# Side-chain changes in a minibinder against FlgN

The target is the flagellar protein FlgN from Alphaproteobacteria.

Target sequence: MTPTEKYQAMKTAMNNLTDILENETSALRRGDFQTSLATHADKMGAAITFQDTLSNLRTDLKNLAALPESTRRDLASRHKALTCAVEQNLRALKDMQAASERLSRLVVGTLRQAALEKTPLPGRNQPLSVRFNQTI

Starting binder sequence: MSKKEKLKKLRKKMKKAKKKLKKAQKKVAKKKKKGGDDASAERLIFAEKLLYISMESPELLILL

Predicted starting complex, target first:
Amino acid sequence: MTPTEKYQAMKTAMNNLTDILENETSALRRGDFQTSLATHADKMGAAITFQDTLSNLRTDLKNLAALPESTRRDLASRHKALTCAVEQNLRALKDMQAASERLSRLVVGTLRQAALEKTPLPGRNQPLSVRFNQTI
Amino acid sequence: MSKKEKLKKLRKKMKKAKKKLKKAQKKVAKKKKKGGDDASAERLIFAEKLLYISMESPELLILL
């Protein structure tokens, strides 16, 4: 594979991963968790391709140093966009997990309170909130 | 900032990101012991791992 071909493969891998990350982040932030979950396999595949392409690029540093500075600057710009997308995606996933944990603590607290009041009540009726504890 | 200083700064960030990844992995292992199999936690570990991997490109560009 020529240095130009390795550069193009790296560019394609970064753009593809960035697009997938931005799509997942957008889905998470609008509450479309089915779409976000469905994209996870594509994200994993794109990340593997990115890592493999980076490893191939690293084996050929001397030939890559001969590429024009404009080419290297373009790669740096694309990497900056990718890093931003990775950070935003991680933030969105952390926010979803925190919301899920907060909801779970509320449901567990409700169940613990109901258990403490157990004996005089018809203990068969579950509050509808119990079924909700896995919602993000 | 010189290339040497940029590389040193980046390697400090990578070391910090690796520590965060290990901490996240330990957290998930604890949750599994408590009977939780959490797909959301696995997605978070993957995202932390991807953040660490994404720092390898700037290292490469500095070396070019």

All structures and outcomes here come from computation, not from measurement.

## Arg43→Met + Ile53→Leu

Carrying Arg43→Met + Ile53→Leu, the binder forms a predicted interaction that roughly matches that of the parent sequence, the best design so far. In the binder's second helix, Met43 gives up arginine's salt bridge to target Glu24 and hydrogen bonds to Ser36, but reaches Phe33. Leu53 keeps isoleucine's contacts with target Phe50 and Gln51. Nonpolar packing may offset the lost polar bonds, and the parent stays.

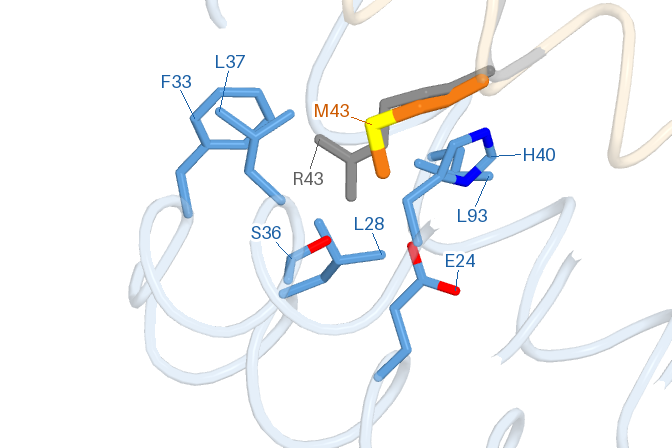
Arg43→Met near target Glu24, Phe33 and Ser36, with the old side chain gray, the new one orange and target residues blue. Throughout, dashed lines are the polar contacts of just the one model drawn; the text counts only contacts that most of the models share.

## Ser54→Lys + Glu56→Met

The Ser54→Lys + Glu56→Met variant is expected to lose much of its affinity, and is dropped. In the parent, Ser54 makes a backbone hydrogen bond to target His79, and Glu56 rests against target Leu54. The variant has no reliable modelled placement, so neither change can be singled out.

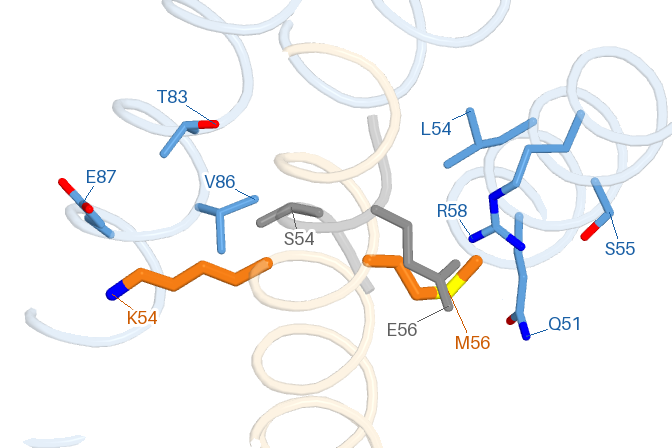
Ser54→Lys + Glu56→Met with target Gln51, Leu54, Arg58 and Thr83.

## Gly36→Lys + Leu44→Val

The Gly36→Lys + Leu44→Val variant's predicted affinity is higher than the parent's. Binder position 36, in a loop, makes no lasting target contact before or after, and the smaller Val44 touches target Leu93, Lys94 and Gln97 just as leucine did. Binder Ser40 and Leu63 gain packing, although Asp38 approaches the like-charged target Glu101. The contacts do not reveal which change helps. This variant becomes the parent sequence.

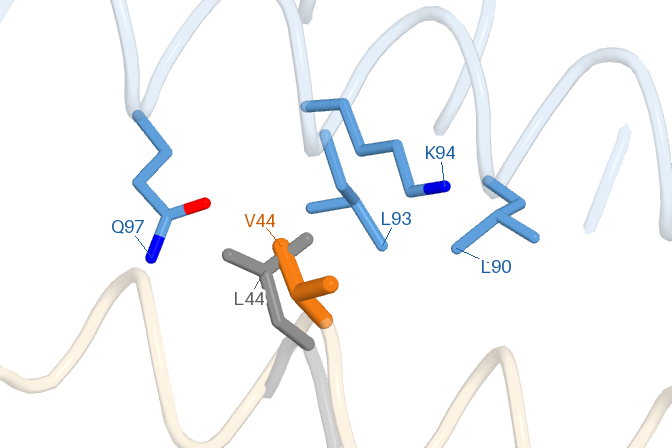
Leu44→Val beside target Leu90, Leu93, Lys94 and Gln97.

## Leu50→Ser + Leu64→Glu

The binder with Leu50→Ser + Leu64→Glu is a far weaker predicted hit, and is set aside. The parent's Leu50 nestles among target Leu17, Leu21, Ala47 and Val86, while its terminal Leu64 meets target Leu64, Ala65 and Arg72. Both changes put polar groups on largely nonpolar surfaces, which may be why no dependable complex emerges.

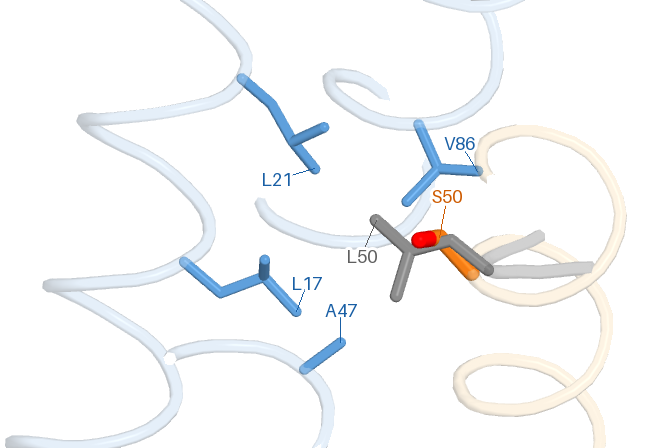
Leu50→Ser among target Leu17, Leu21, Ala47 and Val86.

## Glu48→Asp

When you put Glu48→Asp into the binder, predicted affinity falls. Aspartate still touches target Leu90 but loses the salt bridge to Lys94. It has the same charge with one less methylene, so reach probably matters. Glu48 stays.

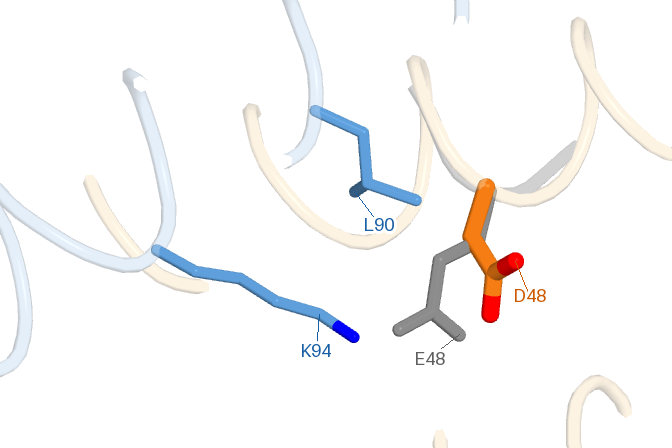
Glu48→Asp beside target Leu90 and Lys94.

## Leu64→Val

Carrying Leu64→Val, the binder forms a weaker modelled interaction than the parent. Leucine's contacts with target Leu64, Ala65 and Arg72 disappear, and neighboring binder residues also lose some packing. Valine seems too short to hold down the binder's end, and leucine is retained.

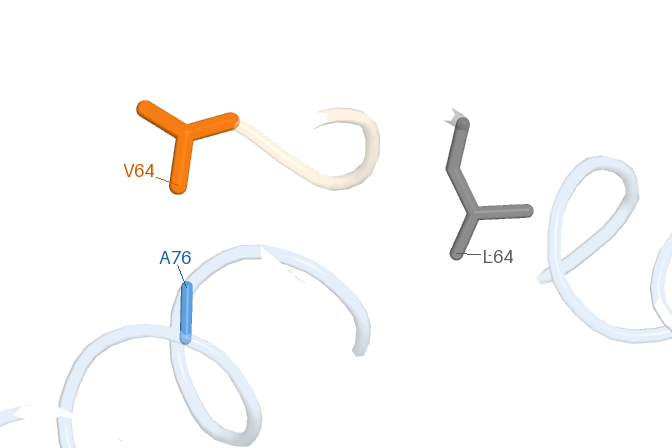
Leu64→Val near target Ala76, with the old binder laid onto the new pose.

## Lys31→Asp + Ile53→Ala

The Lys31→Asp + Ile53→Ala variant is predicted to lose affinity, and is not kept. Lys31, in the binder's first helix, only grazes target Glu101, and aspartate makes no lasting contact. Ala53 keeps target Gln51 but no longer reaches Phe50. That lost hydrophobic contact is a plausible cause, though the charge reversal may contribute.

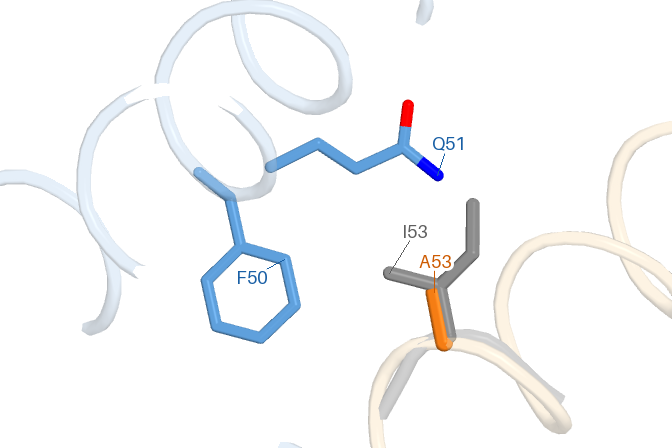
Ile53→Ala beside target Phe50 and Gln51.

## Leu50→Phe

The Leu50→Phe variant's computed affinity is far lower than the parent's, and the model cannot place it with confidence. Phenylalanine is hydrophobic, but its rigid ring may not fit the space between target Leu17, Leu21 and Val86. Binder Leu50 stays.

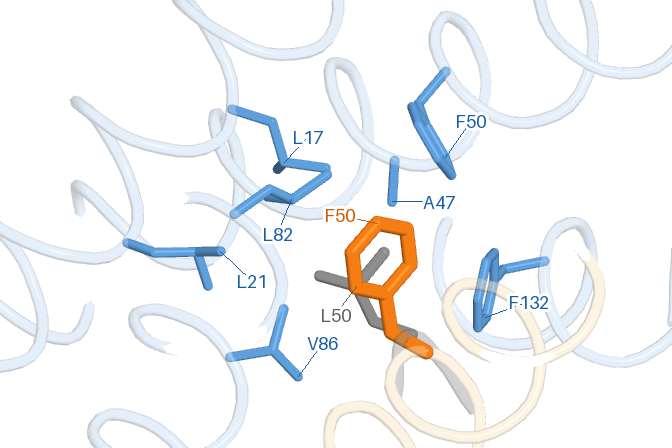
Leu50→Phe amid target Leu17, Leu21, Phe50, Leu82 and Val86.

## Glu48→Ala

The binder with Glu48→Ala is a weaker predicted hit, and is discarded. Alanine only brushes target Leu90 and cannot pair with Lys94. As with aspartate, the result suggests that glutamate's length and charge work together.

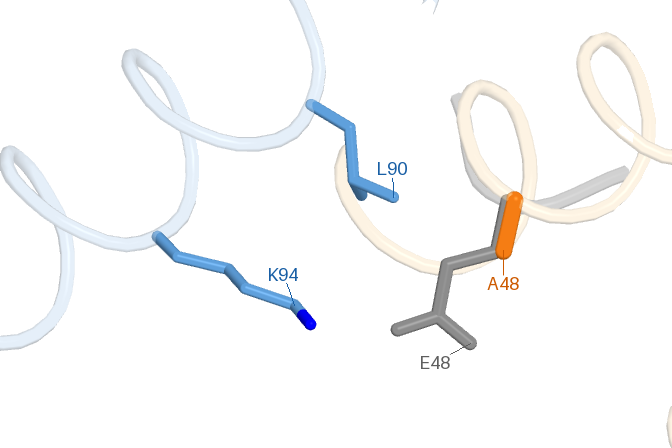
Glu48→Ala beside target Leu90 and Lys94.

## Ile53→Met + Leu64→Phe

When you put Ile53→Met + Leu64→Phe into the binder, expected affinity falls. Met53 preserves the contacts with target Phe50 and Gln51. Phe64 trades target Ala65 for Leu75 and adds a backbone hydrogen bond to Arg72, while binder Leu60 loses target Leu57. These exchanges do not clearly explain the decline. The parent stands.

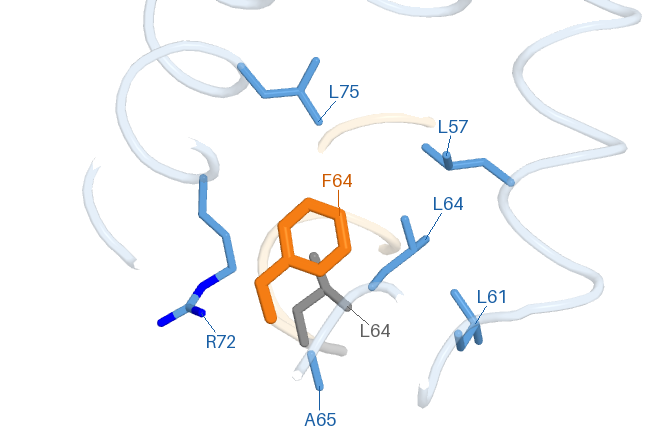
Leu64→Phe near target Leu64, Ala65, Arg72 and Leu75.

## Ser40→Leu

Carrying Ser40→Leu, the binder forms a predicted interaction about as strong as the parent's. Leucine keeps serine's contact with target Gln97 and adds Met96, but binder Leu60 and Leu63 lose some packing. The extra nonpolar surface brings no evident net benefit, so serine stays.

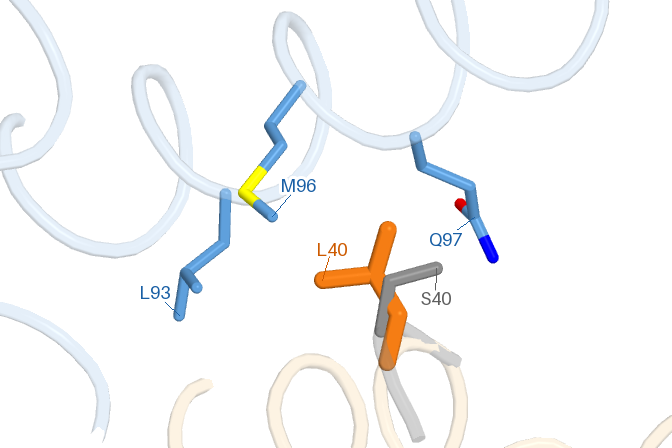
Ser40→Leu beside target Leu93, Met96 and Gln97.

## Ala47→Gly + Leu60→Ile

The Ala47→Gly + Leu60→Ile variant is expected to keep roughly the parent's affinity. Where alanine presses on target Leu90, glycine only skims Val86 and Leu90. Ile60 holds target Leu54 and Arg58 but lets go of Leu57 and Leu61. The thinner packing appears tolerable, but the pair is not adopted.

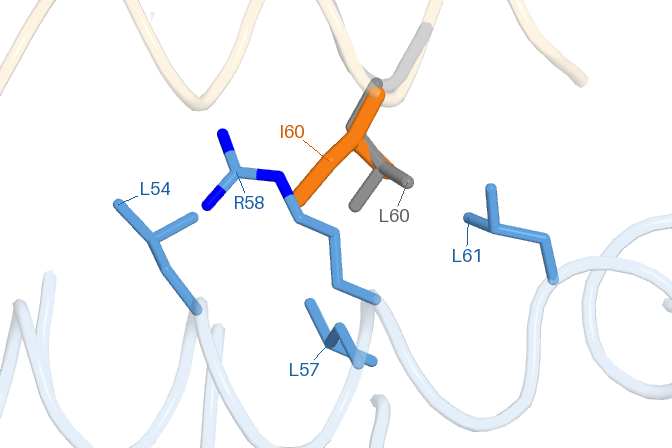
Leu60→Ile near target Leu54, Leu57, Arg58 and Leu61.

## Phe46→Trp

The Phe46→Trp variant's predicted affinity is far lower, with no trustworthy bound arrangement. The parent's Phe46 lies against target His40, Lys43, Met44 and Ala47, where the larger indole ring probably lacks room. Phenylalanine is retained.

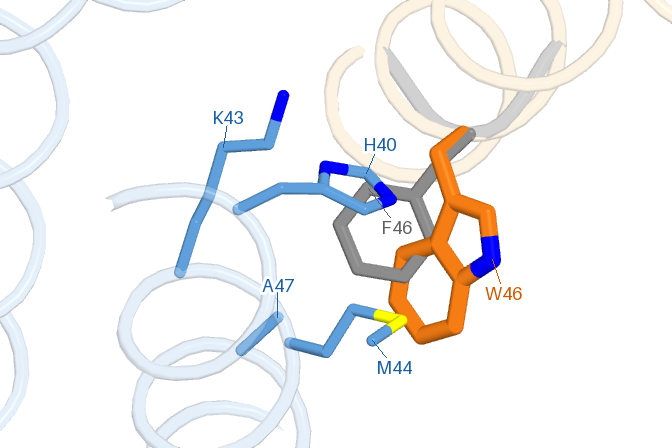
Phe46→Trp among target His40, Lys43, Met44 and Ala47.

## Ser57→Ala

The binder with Ser57→Ala is a predicted hit comparable to the parent. Serine's hydrogen bond to target His79 gives way to simple packing on the same residue, suggesting that the hydroxyl is dispensable. The parent remains unchanged.

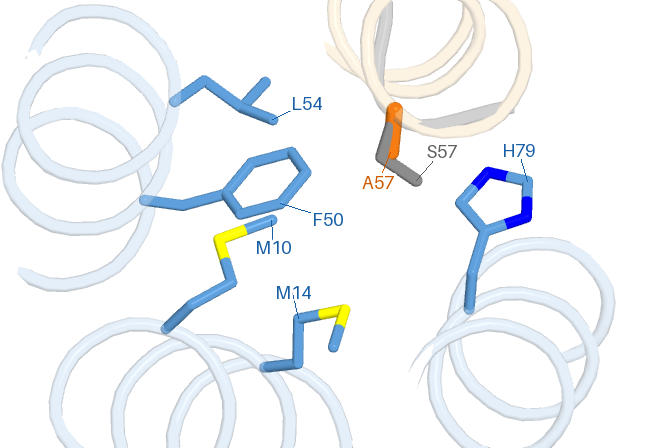
Ser57→Ala near target Phe50, Leu54 and His79.

## Ala47→Leu + Glu59→Gln

When you put Ala47→Leu + Glu59→Gln into the binder, predicted affinity falls sharply, and the binding geometry becomes uncertain. Leucine may crowd target Leu90, which alanine already touches, while neutral glutamine cannot keep Glu59's salt bridge to target Arg58. Either could be responsible, and neither is kept.

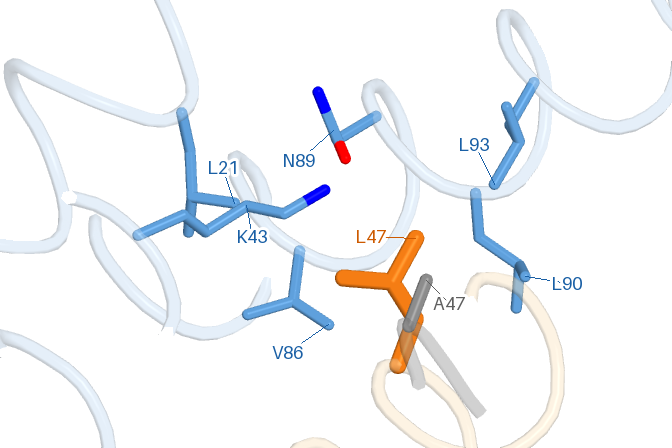
Ala47→Leu near target Val86, Asn89, Leu90 and Leu93.

## Glu56→Asn

Carrying Glu56→Asn, the binder forms a weaker computed interaction than the parent. Glutamate leans on target Leu54, whereas asparagine finds no steady partner, and nearby contacts rearrange. The longer side chain may supply useful packing, so Glu56 stays.

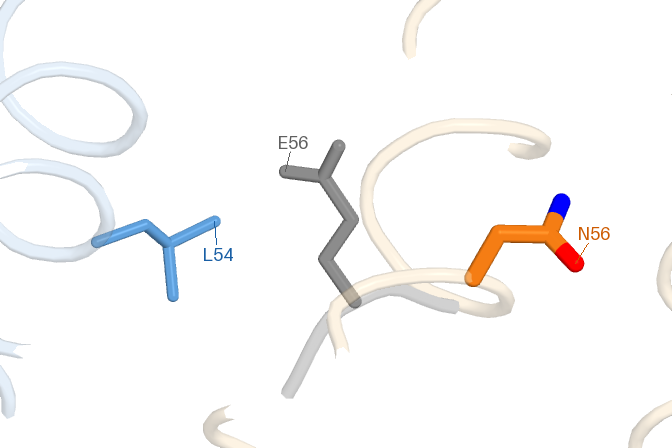
Glu56→Asn beside target Leu54.

## Glu48→Pro

The Glu48→Pro variant is predicted to lose much of its affinity, and yields no convincing complex. Proline cannot form the salt bridge to target Lys94, and it lacks the backbone NH needed mid-helix. Distortion of the binding helix could explain why it fares worse than aspartate or alanine. It is discarded.

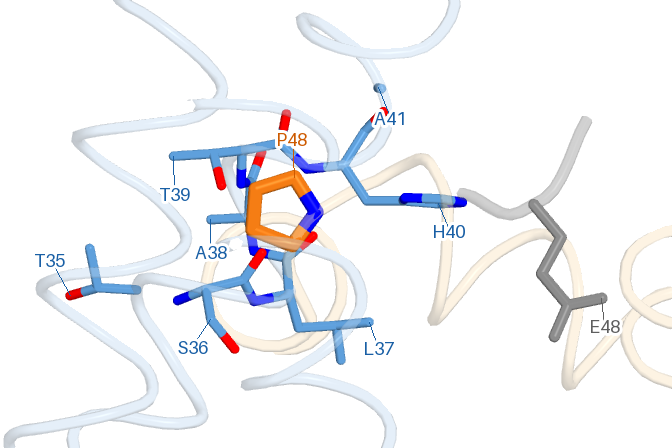
Glu48→Pro, laid onto the earlier design's pose, with target Thr35 through Ala41.

## Leu61→Tyr

The Leu61→Tyr variant's modelled affinity is lower than the parent's. Leucine sits against target Leu75 and Ala76, while tyrosine meets His79 instead, and binder Leu60 and Leu64 lose contacts. The bulkier ring appears to unsettle this hydrophobic cluster, so leucine stays.

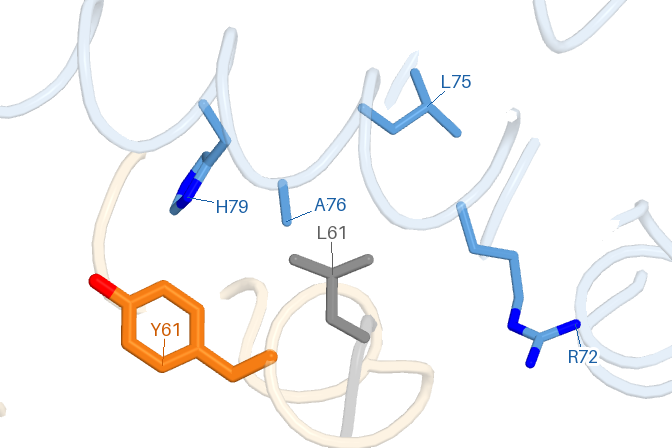
Leu61→Tyr near target Arg72, Leu75, Ala76 and His79.

## Pro58→Glu

The binder with Pro58→Glu is a far stronger predicted hit. Glutamate keeps proline's packing on target His79 and adds a backbone hydrogen bond to it. Removing proline restores a backbone NH and may let this stretch of helix settle against the target, so the gain need not come from charge. This variant becomes the parent sequence.

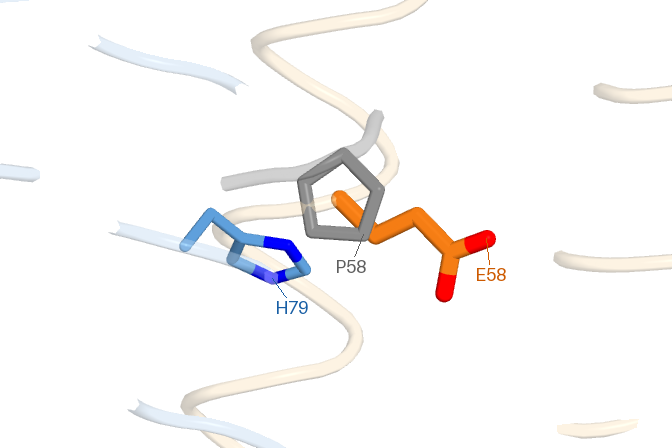
Pro58→Glu beside target His79.

## The resulting design

The best design carries Gly36→Lys + Leu44→Val + Pro58→Glu, and is predicted to bind far better than the starting binder.

Final binder sequence: MSKKEKLKKLRKKMKKAKKKLKKAQKKVAKKKKKGKDDASAERVIFAEKLLYISMESEELLILL

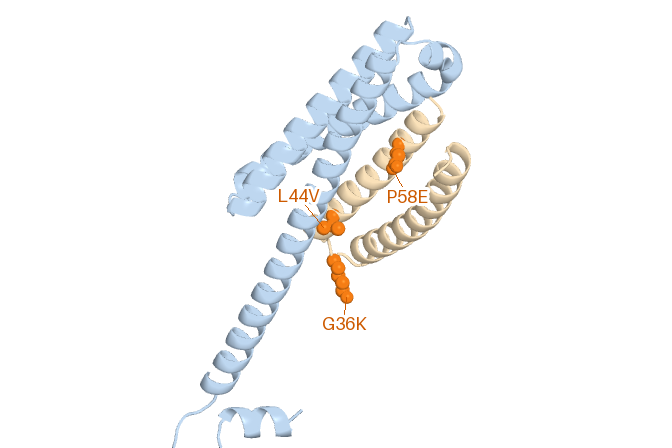
The final complex, with the target pale blue, the binder pale orange and side chains that differ from the start as orange spheres.

## What FlgN wants from a binder

The predictions favor a continuous helix with closely fitted hydrophobic side chains. Binder Phe46 lies against target His40 and Met44, and binder Leu50 against target Leu17, Leu21 and Val86. Larger rings at either position are strongly disfavored. Position 47 appears best kept small, and position 53 seems to suit isoleucine or leucine against target Phe50, although both were changed only in pairs. Near the C-terminus, binder Leu61 is preferred to tyrosine and Leu64 to valine.

Among polar positions, the predictions favor glutamate at 48, long enough to reach target Lys94, glutamate over asparagine at 56, and glutamate over proline at 58, beside target His79. Lys36 and Val44 are favored as a pair. Binder positions 40, 43, 57 and 60 tolerate the replacements tried. The main things to avoid are proline within the binding helix, extra bulk at snug sites, and shortening side chains that only just reach their partners.